# Substitutions in a nanobody against a Bacteroidota nucleotidyltransferase domain protein

The target is a polymerase beta nucleotidyltransferase domain-containing protein from Bacteroidota.

Target sequence: MTDLSFPLQNLDIAKAFLFGSSTKGTGRDFDILFISDDFEGVSRIKRAEKVKLNFLTENIDPICISEREFDRLTKQNSLFLSKILKSAILIYERQSS

Starting nanobody, numbered sequentially like the target: QVQLQESGGGVVGPGGSLRLACAFSGRTSSINVAAWFRQTPGEERDFVAAILLSSGTTSYGDFVEGRFTITRDNAKNTVNLQMNFLKPEDTADYYCAAFDSSTLVRLFSYWGQGTQVTVSS

Predicted starting complex, target first:
Amino acid sequence: MTDLSFPLQNLDIAKAFLFGSSTKGTGRDFDILFISDDFEGVSRIKRAEKVKLNFLTENIDPICISEREFDRLTKQNSLFLSKILKSAILIYERQSS
Amino acid sequence: QVQLQESGGGVVGPGGSLRLACAFSGRTSSINVAAWFRQTPGEERDFVAAILLSSGTTSYGDFVEGRFTITRDNAKNTVNLQMNFLKPEDTADYYCAAFDSSTLVRLFSYWGQGTQVTVSS
Repeated sequence: MTDLSFPLQNLDIAKAFLFGSSTKGTGRDFDILFISDDFEGVSRIKRAEKVKLNFLTENIDPICISEREFDRLTKQNSLFLSKILKSAILIYERQSS
Repeated sequence: QVQLQESGGGVVGPGGSLRLACAFSGRTSSINVAAWFRQTPGEERDFVAAILLSSGTTSYGDFVEGRFTITRDNAKNTVNLQMNFLKPEDTADYYCAAFDSSTLVRLFSYWGQGTQVTVSS
């Protein structure tokens, strides 16, 4: 069993990145960027709620964007995204296709 | 549980190369990410490199600047860090760490004891 088993119910996560001070490998609050097409048409508050329900035993501070939003911000050289991804650690990637 | 053992540290001149290895043992099937961190005395740990063991996708700290390469050998339960063009500022204790994604309770829960890399002129 080598597959990552996310307890993210009803969310098909494309990628997840650990970023910020969490990349020091310690700490109780975890800054995680989640990327999923299931976030399309969903408000930022509702996206975070969906994610946080899966991590009741951890202090997760999620940022949730769609794959389309991720692609757009990347092409625009967004300062928001580039700061997050600087030294970010990919901790999950969907393996389909 | 999972045990990690680093090896391959040593002393090298500026511009030199070293290859670090991290061996995993125990219940390794749930380990999803292996990573290297480094620390100098009195400083916080810095992220060096990580590899997603399922896909081989890699991530690097920005100070690496293409000089280091993380690779995996799933058959041997090892992860390696090839370090090229070493600089004096790369001098540190290098730690292997592992993330068990099956519980999502802690991020990097498993750590080795470290291996010293010294780059001296």

All structures and binding changes here are computed predictions, not measurements.

## Round 1: S59A/S102K

In the starting nanobody, our first reference, S59 in CDR2 hydrogen-bonds to the backbone of target L90, while S102 in CDR3 makes no steady contact. S59A/S102K is likely to be highly detrimental to binding, so the reference stays.

The variant cannot be placed reliably on the target. Alanine lacks the hydroxyl that bonds to the target strand, a plausible cause, although the added lysine may also matter.

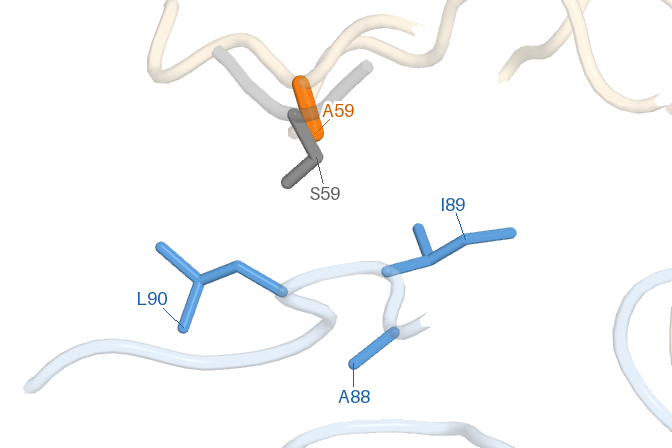
S59A beside target A88, I89 and L90, with the old side chain gray, the new one orange and target residues blue. These views use one predicted model apiece and draw its polar contacts as dashes; the discussion ignores those that don't recur across predictions.

## Round 2: S29Y

S29 in CDR1 only grazes target M1. The S29Y variant is predicted to bind about as well as the reference and is not kept.

The larger tyrosine does rest against target M1, but extra contact with the very end of a chain, which is often mobile, seems to be worth little.

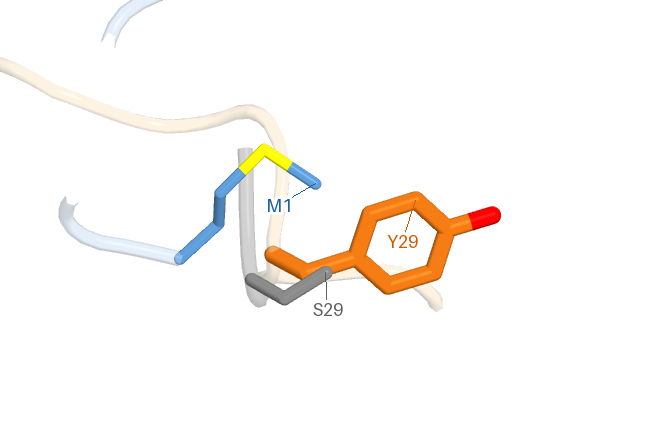
S29Y next to target M1.

## Round 3: S55A/R106M

S55 in CDR2 brushes target E93 and Q95, and R106 in CDR3 brushes target E58. Given S55A/R106M, the nanobody is expected to bind much as before, and neither substitution is retained.

Alanine keeps the same faint contacts, while methionine just reaches target F30. Trading marginal contacts for other marginal contacts apparently changes little.

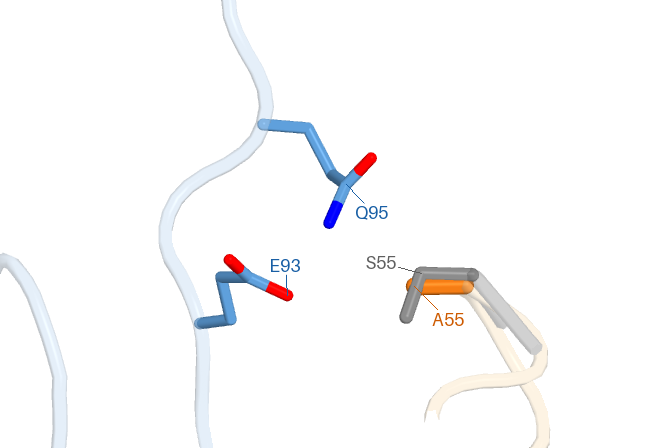
S55A near target E93 and Q95.

## Round 4: L52N/S55V

L52 in CDR2 lies against target strand residues L90, Y92 and E93, with binder S55 at the edge of that patch. Introducing L52N/S55V severely impairs predicted binding, and the pair is dropped.

No dependable complex emerges. A polar asparagine may be a poor replacement for leucine against the target's leucine and tyrosine, but this round cannot separate the two substitutions.

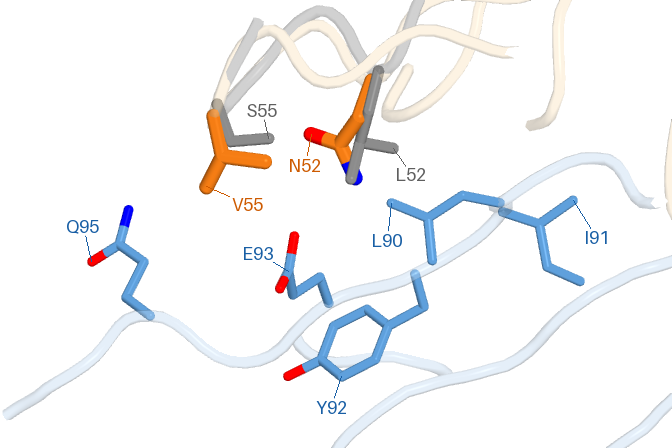
L52N/S55V alongside target L90 through E93 and Q95.

## Round 5: S101W/L104W

In CDR3, S101 lightly touches target L4 and S5, and L104 sits against target P7 and F55. When S101W/L104W is modeled, the complex is stabilized, and this variant becomes the reference.

W101 contacts target L4, P7, L8, I91 and Y92 and hydrogen-bonds to the L4 backbone. W104 keeps the leucine's partners and adds target I32 and I91. The broad indole rings probably cover this largely hydrophobic surface more fully, though the gain belongs to the pair. Elsewhere, the backbone of binder S54 gains a hydrogen bond to target Q95.

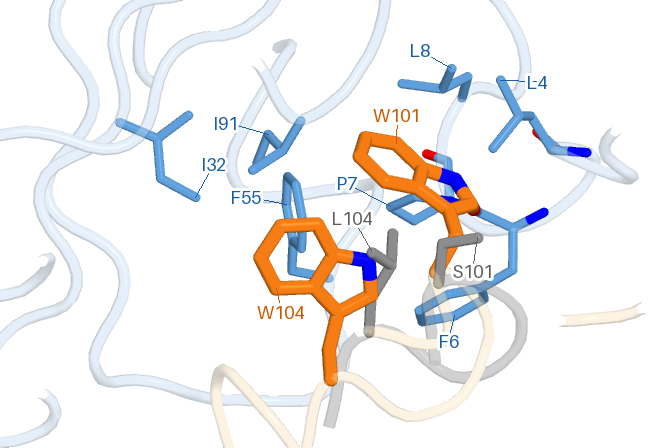
S101W/L104W among target L4, F6, P7, L8, I32, F55 and I91.

## Round 6: L53R/S55E

L53 in CDR2 has no lasting target contact, while S55 now hydrogen-bonds to target E93. Relative to the reference, L53R/S55E is predicted to be roughly neutral for binding and is left behind.

R53 also finds no partner, and E55 exchanges the hydrogen bond for contact with target Q95. Both positions appear tolerant, even with a negative charge placed near target E93.

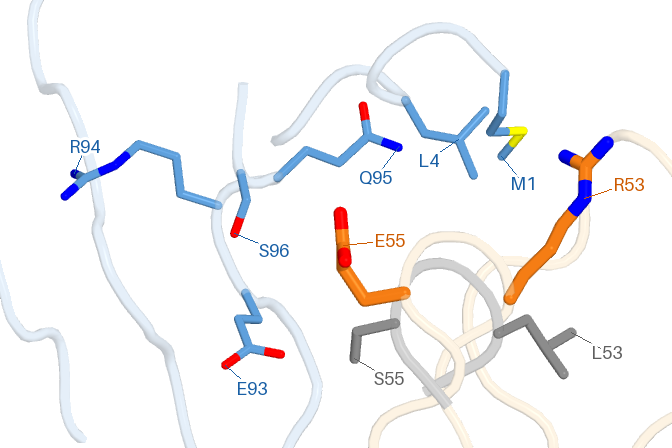
L53R/S55E with target M1, L4 and E93 through S96.

## Round 7: N32L/L52W

N32 in CDR1 touches target L4, and binder L52 lies along target L90 through E93. The N32L/L52W variant is predicted to bind far worse, leaving the reference unchanged.

Its placement is too uncertain to read contacts from. Tryptophan may be too bulky for the leucine's site despite being hydrophobic, although N32L could contribute.

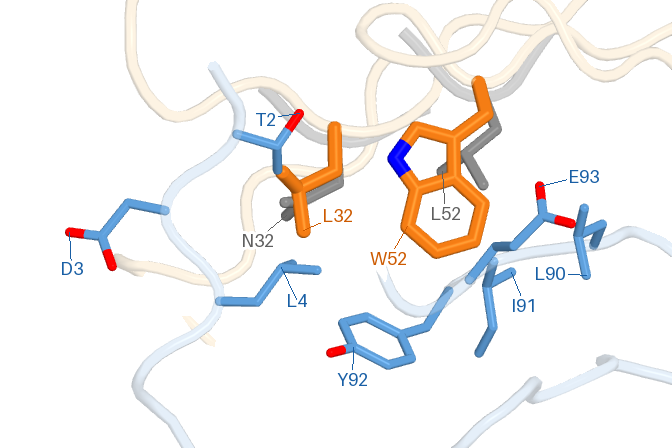
N32L/L52W laid onto the reference pose, near target T2 through L4 and L90 through E93.

## Round 8: L52N/W101S

Binder L52 covers the target strand from L90 to E93, and W101 spans target L4, P7, L8, I91 and Y92. With L52N/W101S, the nanobody is expected to bind much more weakly, so both residues stay as they were.

N52 hydrogen-bonds to the backbone of target L90, but the leucine's packing is gone and S101 holds no steady contact. The binder shifts, and its S55 and T57 lose their bonds to target E93. A new hydrogen bond seems unable to repay so much lost nonpolar contact.

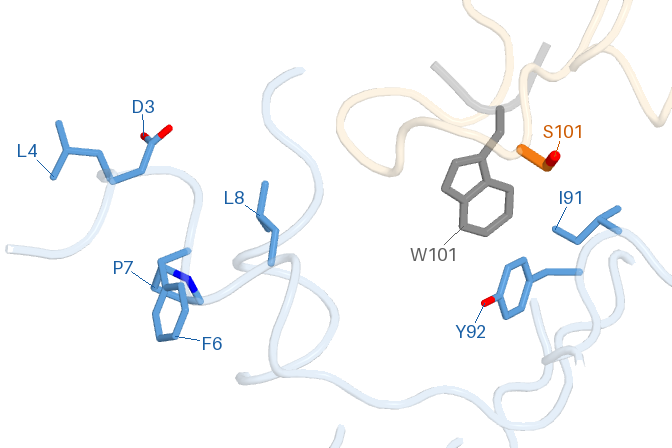
W101S with target D3, L4, F6, P7, L8, I91 and Y92.

## Round 9: S55K/S59R

Both CDR2 serines make hydrogen bonds, S55 to target E93 and S59 to the backbone of target L90. Introducing S55K/S59R sharply weakens computed binding, and it is discarded.

There is no trustworthy bound arrangement to inspect. Since position 55 has tolerated alanine and glutamate, suspicion leans toward S59R, whose long side chain may not fit so close to the target backbone.

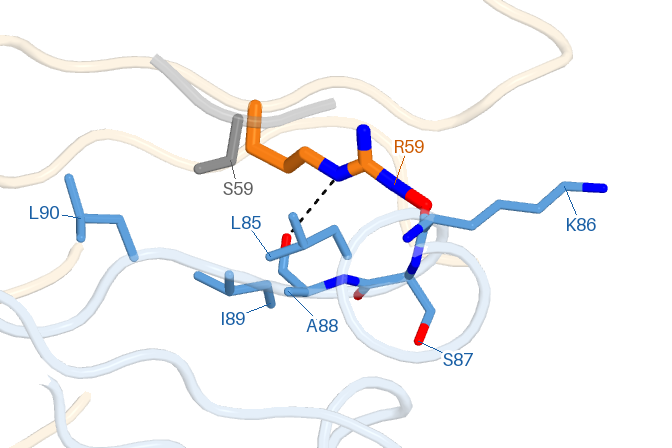
S59R facing target L85 through L90.

## Round 10: L52K

Here L52, which contacts target L90, I91, Y92 and E93, changes alone. When L52K is modeled, the complex is greatly destabilized, so leucine stays.

The nanobody no longer settles into a clear position. Lysine might look like a partner for target E93, but the result suggests that this site needs compact nonpolar packing and cannot easily bury a charge.

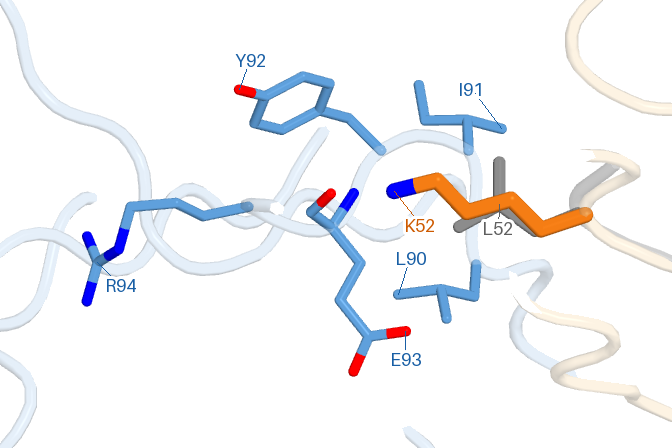
L52K laid onto the reference pose beside target L90 through R94.

## Round 11: S55V/T57S

In CDR2, S55 and T57 both hydrogen-bond to target E93, and T57 also leans on target L90. S55V/T57S is predicted to benefit binding and joins the reference.

V55 rests against target E93 and Q95, while S57 keeps its hydrogen bond but lets go of target L90. Valine may supply useful packing while serine satisfies the carboxylate, though their contributions are not separated. Valine's acceptance here also points to L52N as the likelier problem in round 4.

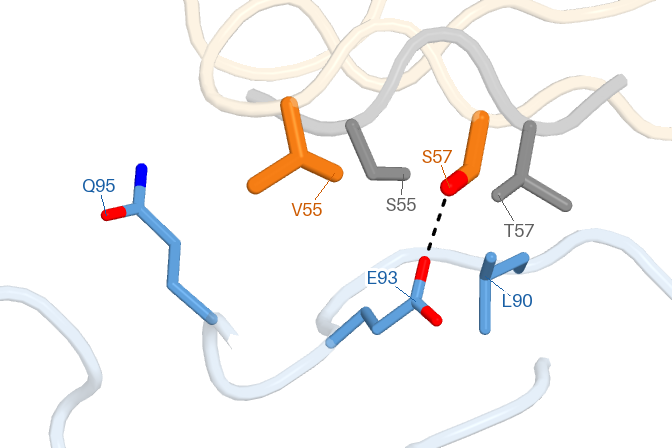
S55V/T57S with target L90, E93 and Q95.

## Round 12: V33N/L107V

V33 in CDR1 touches target I91. L107 in CDR3 nestles among target L18, S22, G25, T26, G27 and F30, with a backbone-to-backbone hydrogen bond to G27. The V33N/L107V variant is predicted to bind worse and is not adopted.

N33 still touches target I91 and adds a bond to the target L90 backbone. V107 keeps its backbone bond but packs only against target L18 and F30, and binder W104 loses target I91. The shorter reach at 107, the polarity at 33, or both may be responsible.

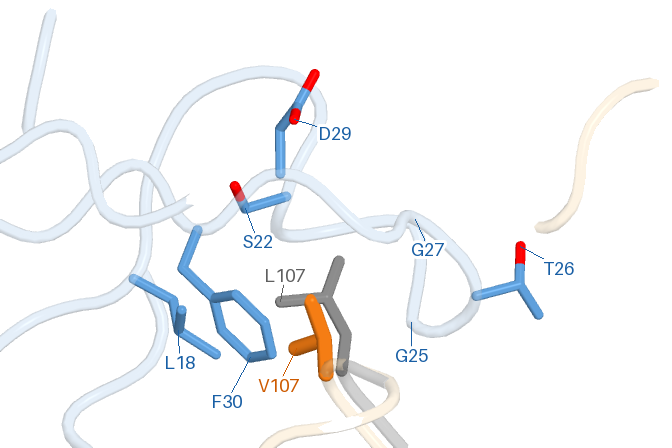
L107V among target L18, S22, G25 through G27, D29 and F30.

## Round 13: T103R

T103 in CDR3 has no consistent contact with the target. Given T103R, the nanobody is expected to bind better, and the variant becomes the reference.

Arginine has no steady partner either, so its own contacts do not explain the gain. The effect may be indirect: binder E44 now touches target K24, and binder S54 and D62 gain hydrogen bonds to target Q95 and S87, respectively.

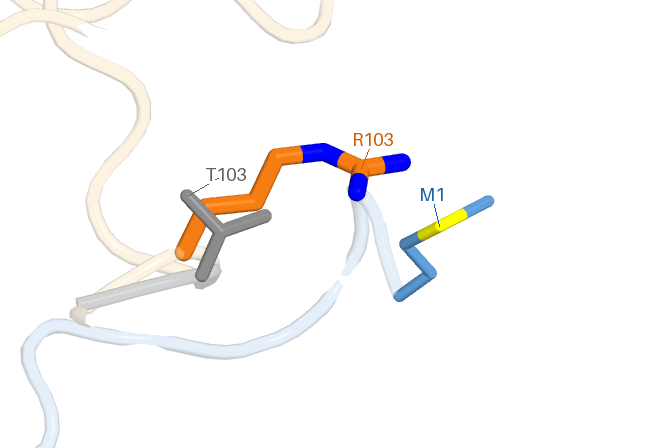
T103R shown with target M1.

## Round 14: V33A/R106E

Binder V33 sits against target I91, and R106 lies close to the like-charged target R28. Introducing V33A/R106E greatly impairs predicted binding, so the reference holds.

Neither new residue keeps a steady contact, so the charge reversal yields no salt bridge with target R28. Binder V55 also loses its contact with target E93. Removing the valine's hydrophobic packing may be the main cost, but R106E could share the blame.

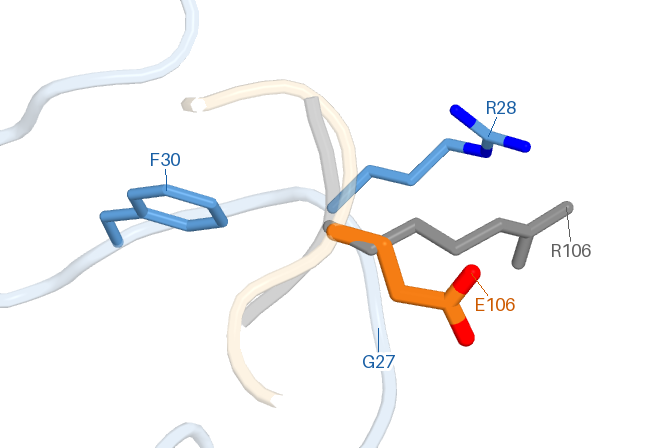
R106E near target G27, R28 and F30.

## Round 15: W101S/L107G

W101 now contacts target S5, F6 and Y92 and bonds to the backbone of target I91. Binder L107 bridges target L18, F30 and the loop around G27. In the model, W101S/L107G strongly destabilizes the complex and is rejected.

S101 only skims target S5, and G107 scarcely reaches target F30. Binder F99 also loses target L18. Stripping two large side chains from CDR3 probably leaves too little hydrophobic surface buried.

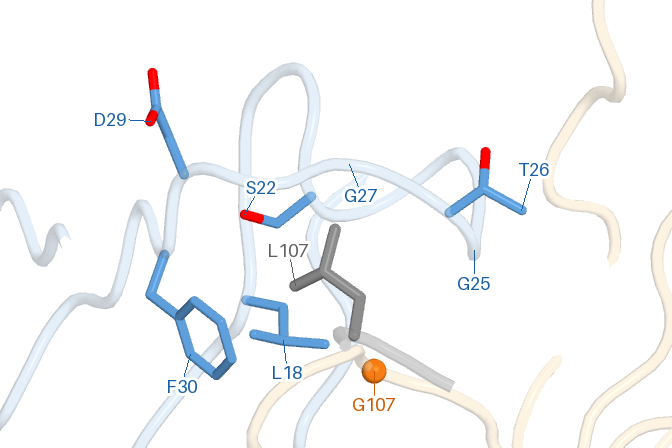
L107G with target L18, S22, G25 through G27, D29 and F30.

## Round 16: L52D/W104M

Binder L52 still lines target L90 through E93, while W104 sits among target F6, P7, F30, I32, F55 and I91. L52D/W104M is predicted to be very harmful to binding and is set aside.

The bound geometry is unresolved. Aspartate would put a negative charge on a largely nonpolar patch beside target E93, in keeping with the other losses at position 52. Methionine may also underfill the tryptophan's site.

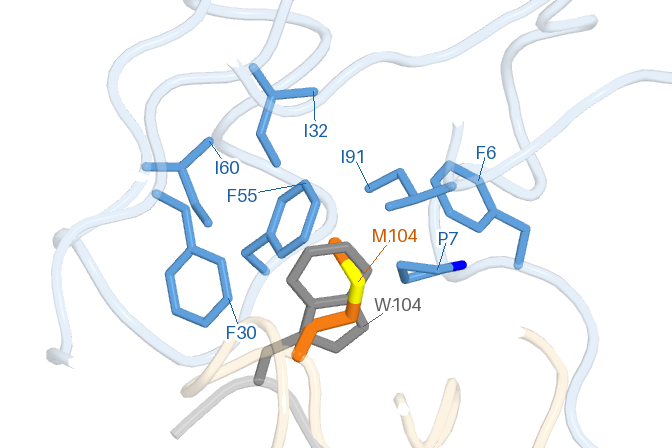
W104M laid onto the reference pose amid target F6, P7, F30, I32, F55, I60 and I91.

## Round 17: S59Y/W101S

Both binder residues hydrogen-bond to the target backbone, S59 at L90 and W101 at I91, and the tryptophan also contacts target S5, F6 and Y92. The S59Y/W101S variant is predicted to bind far worse and is not carried forward.

No convincing complex is found. Tyrosine has a hydroxyl but probably holds it too far out to mimic serine, while W101S removes a broad packing surface. Either could account for the loss.

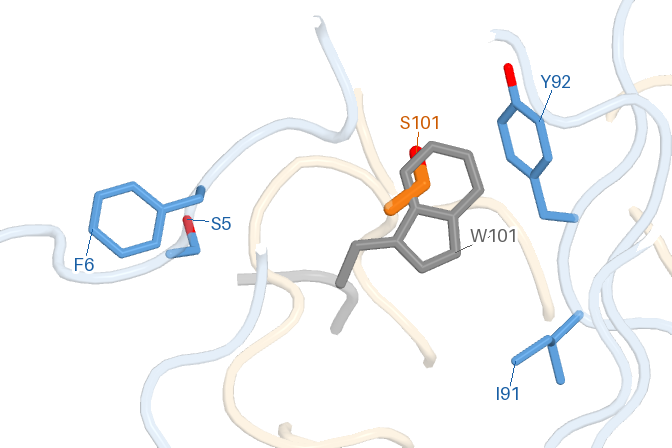
W101S beside target S5, F6, I91 and Y92.

## The final design: S55V/T57S/S101W/T103R/L104W

The best design is the round 13 reference, which combines the substitutions from rounds 5, 11 and 13. It is predicted to bind far better than the starting nanobody, with a confidently modeled interface.

Final sequence: QVQLQESGGGVVGPGGSLRLACAFSGRTSSINVAAWFRQTPGEERDFVAAILLSVGSTSYGDFVEGRFTITRDNAKNTVNLQMNFLKPEDTADYYCAAFDWSRWVRLFSYWGQGTQVTVSS

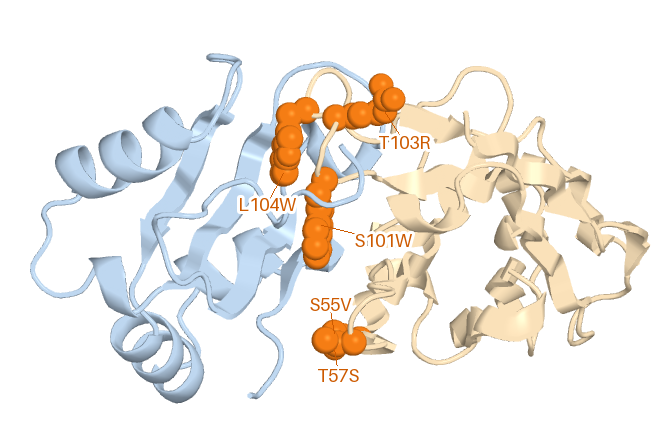
The final complex, with the target pale blue, the binder pale orange and side chains that differ from the start as orange spheres.

## What this target wants from a binder

The predictions favor large hydrophobic side chains in CDR3: tryptophan at 101 against target F6 and Y92, tryptophan at 104 against target P7, I32 and F55, and leucine at 107 between target L18, F30 and the G27 loop. Every variant that shrinks one of these fares worse, though each also carries a second substitution. Arginine is favored over threonine at 103 for reasons that remain unclear.

Along the target strand from I89 to E93, they favor a close fit from smaller binder residues: leucine at 52, valine at 33, serine at 59 to bond to the backbone, and valine at 55 paired with serine at 57. Binder framework residues F37, F47 and D62, the last forming a salt bridge with target K86, also support the modeled interface but are never varied.

The predictions argue against polar, charged or oversized residues at binder position 52, against replacing S59, and against trading nonpolar packing for a possible hydrogen bond or salt bridge. The substitutions tried at peripheral positions 29 and 53 appear to offer little either way.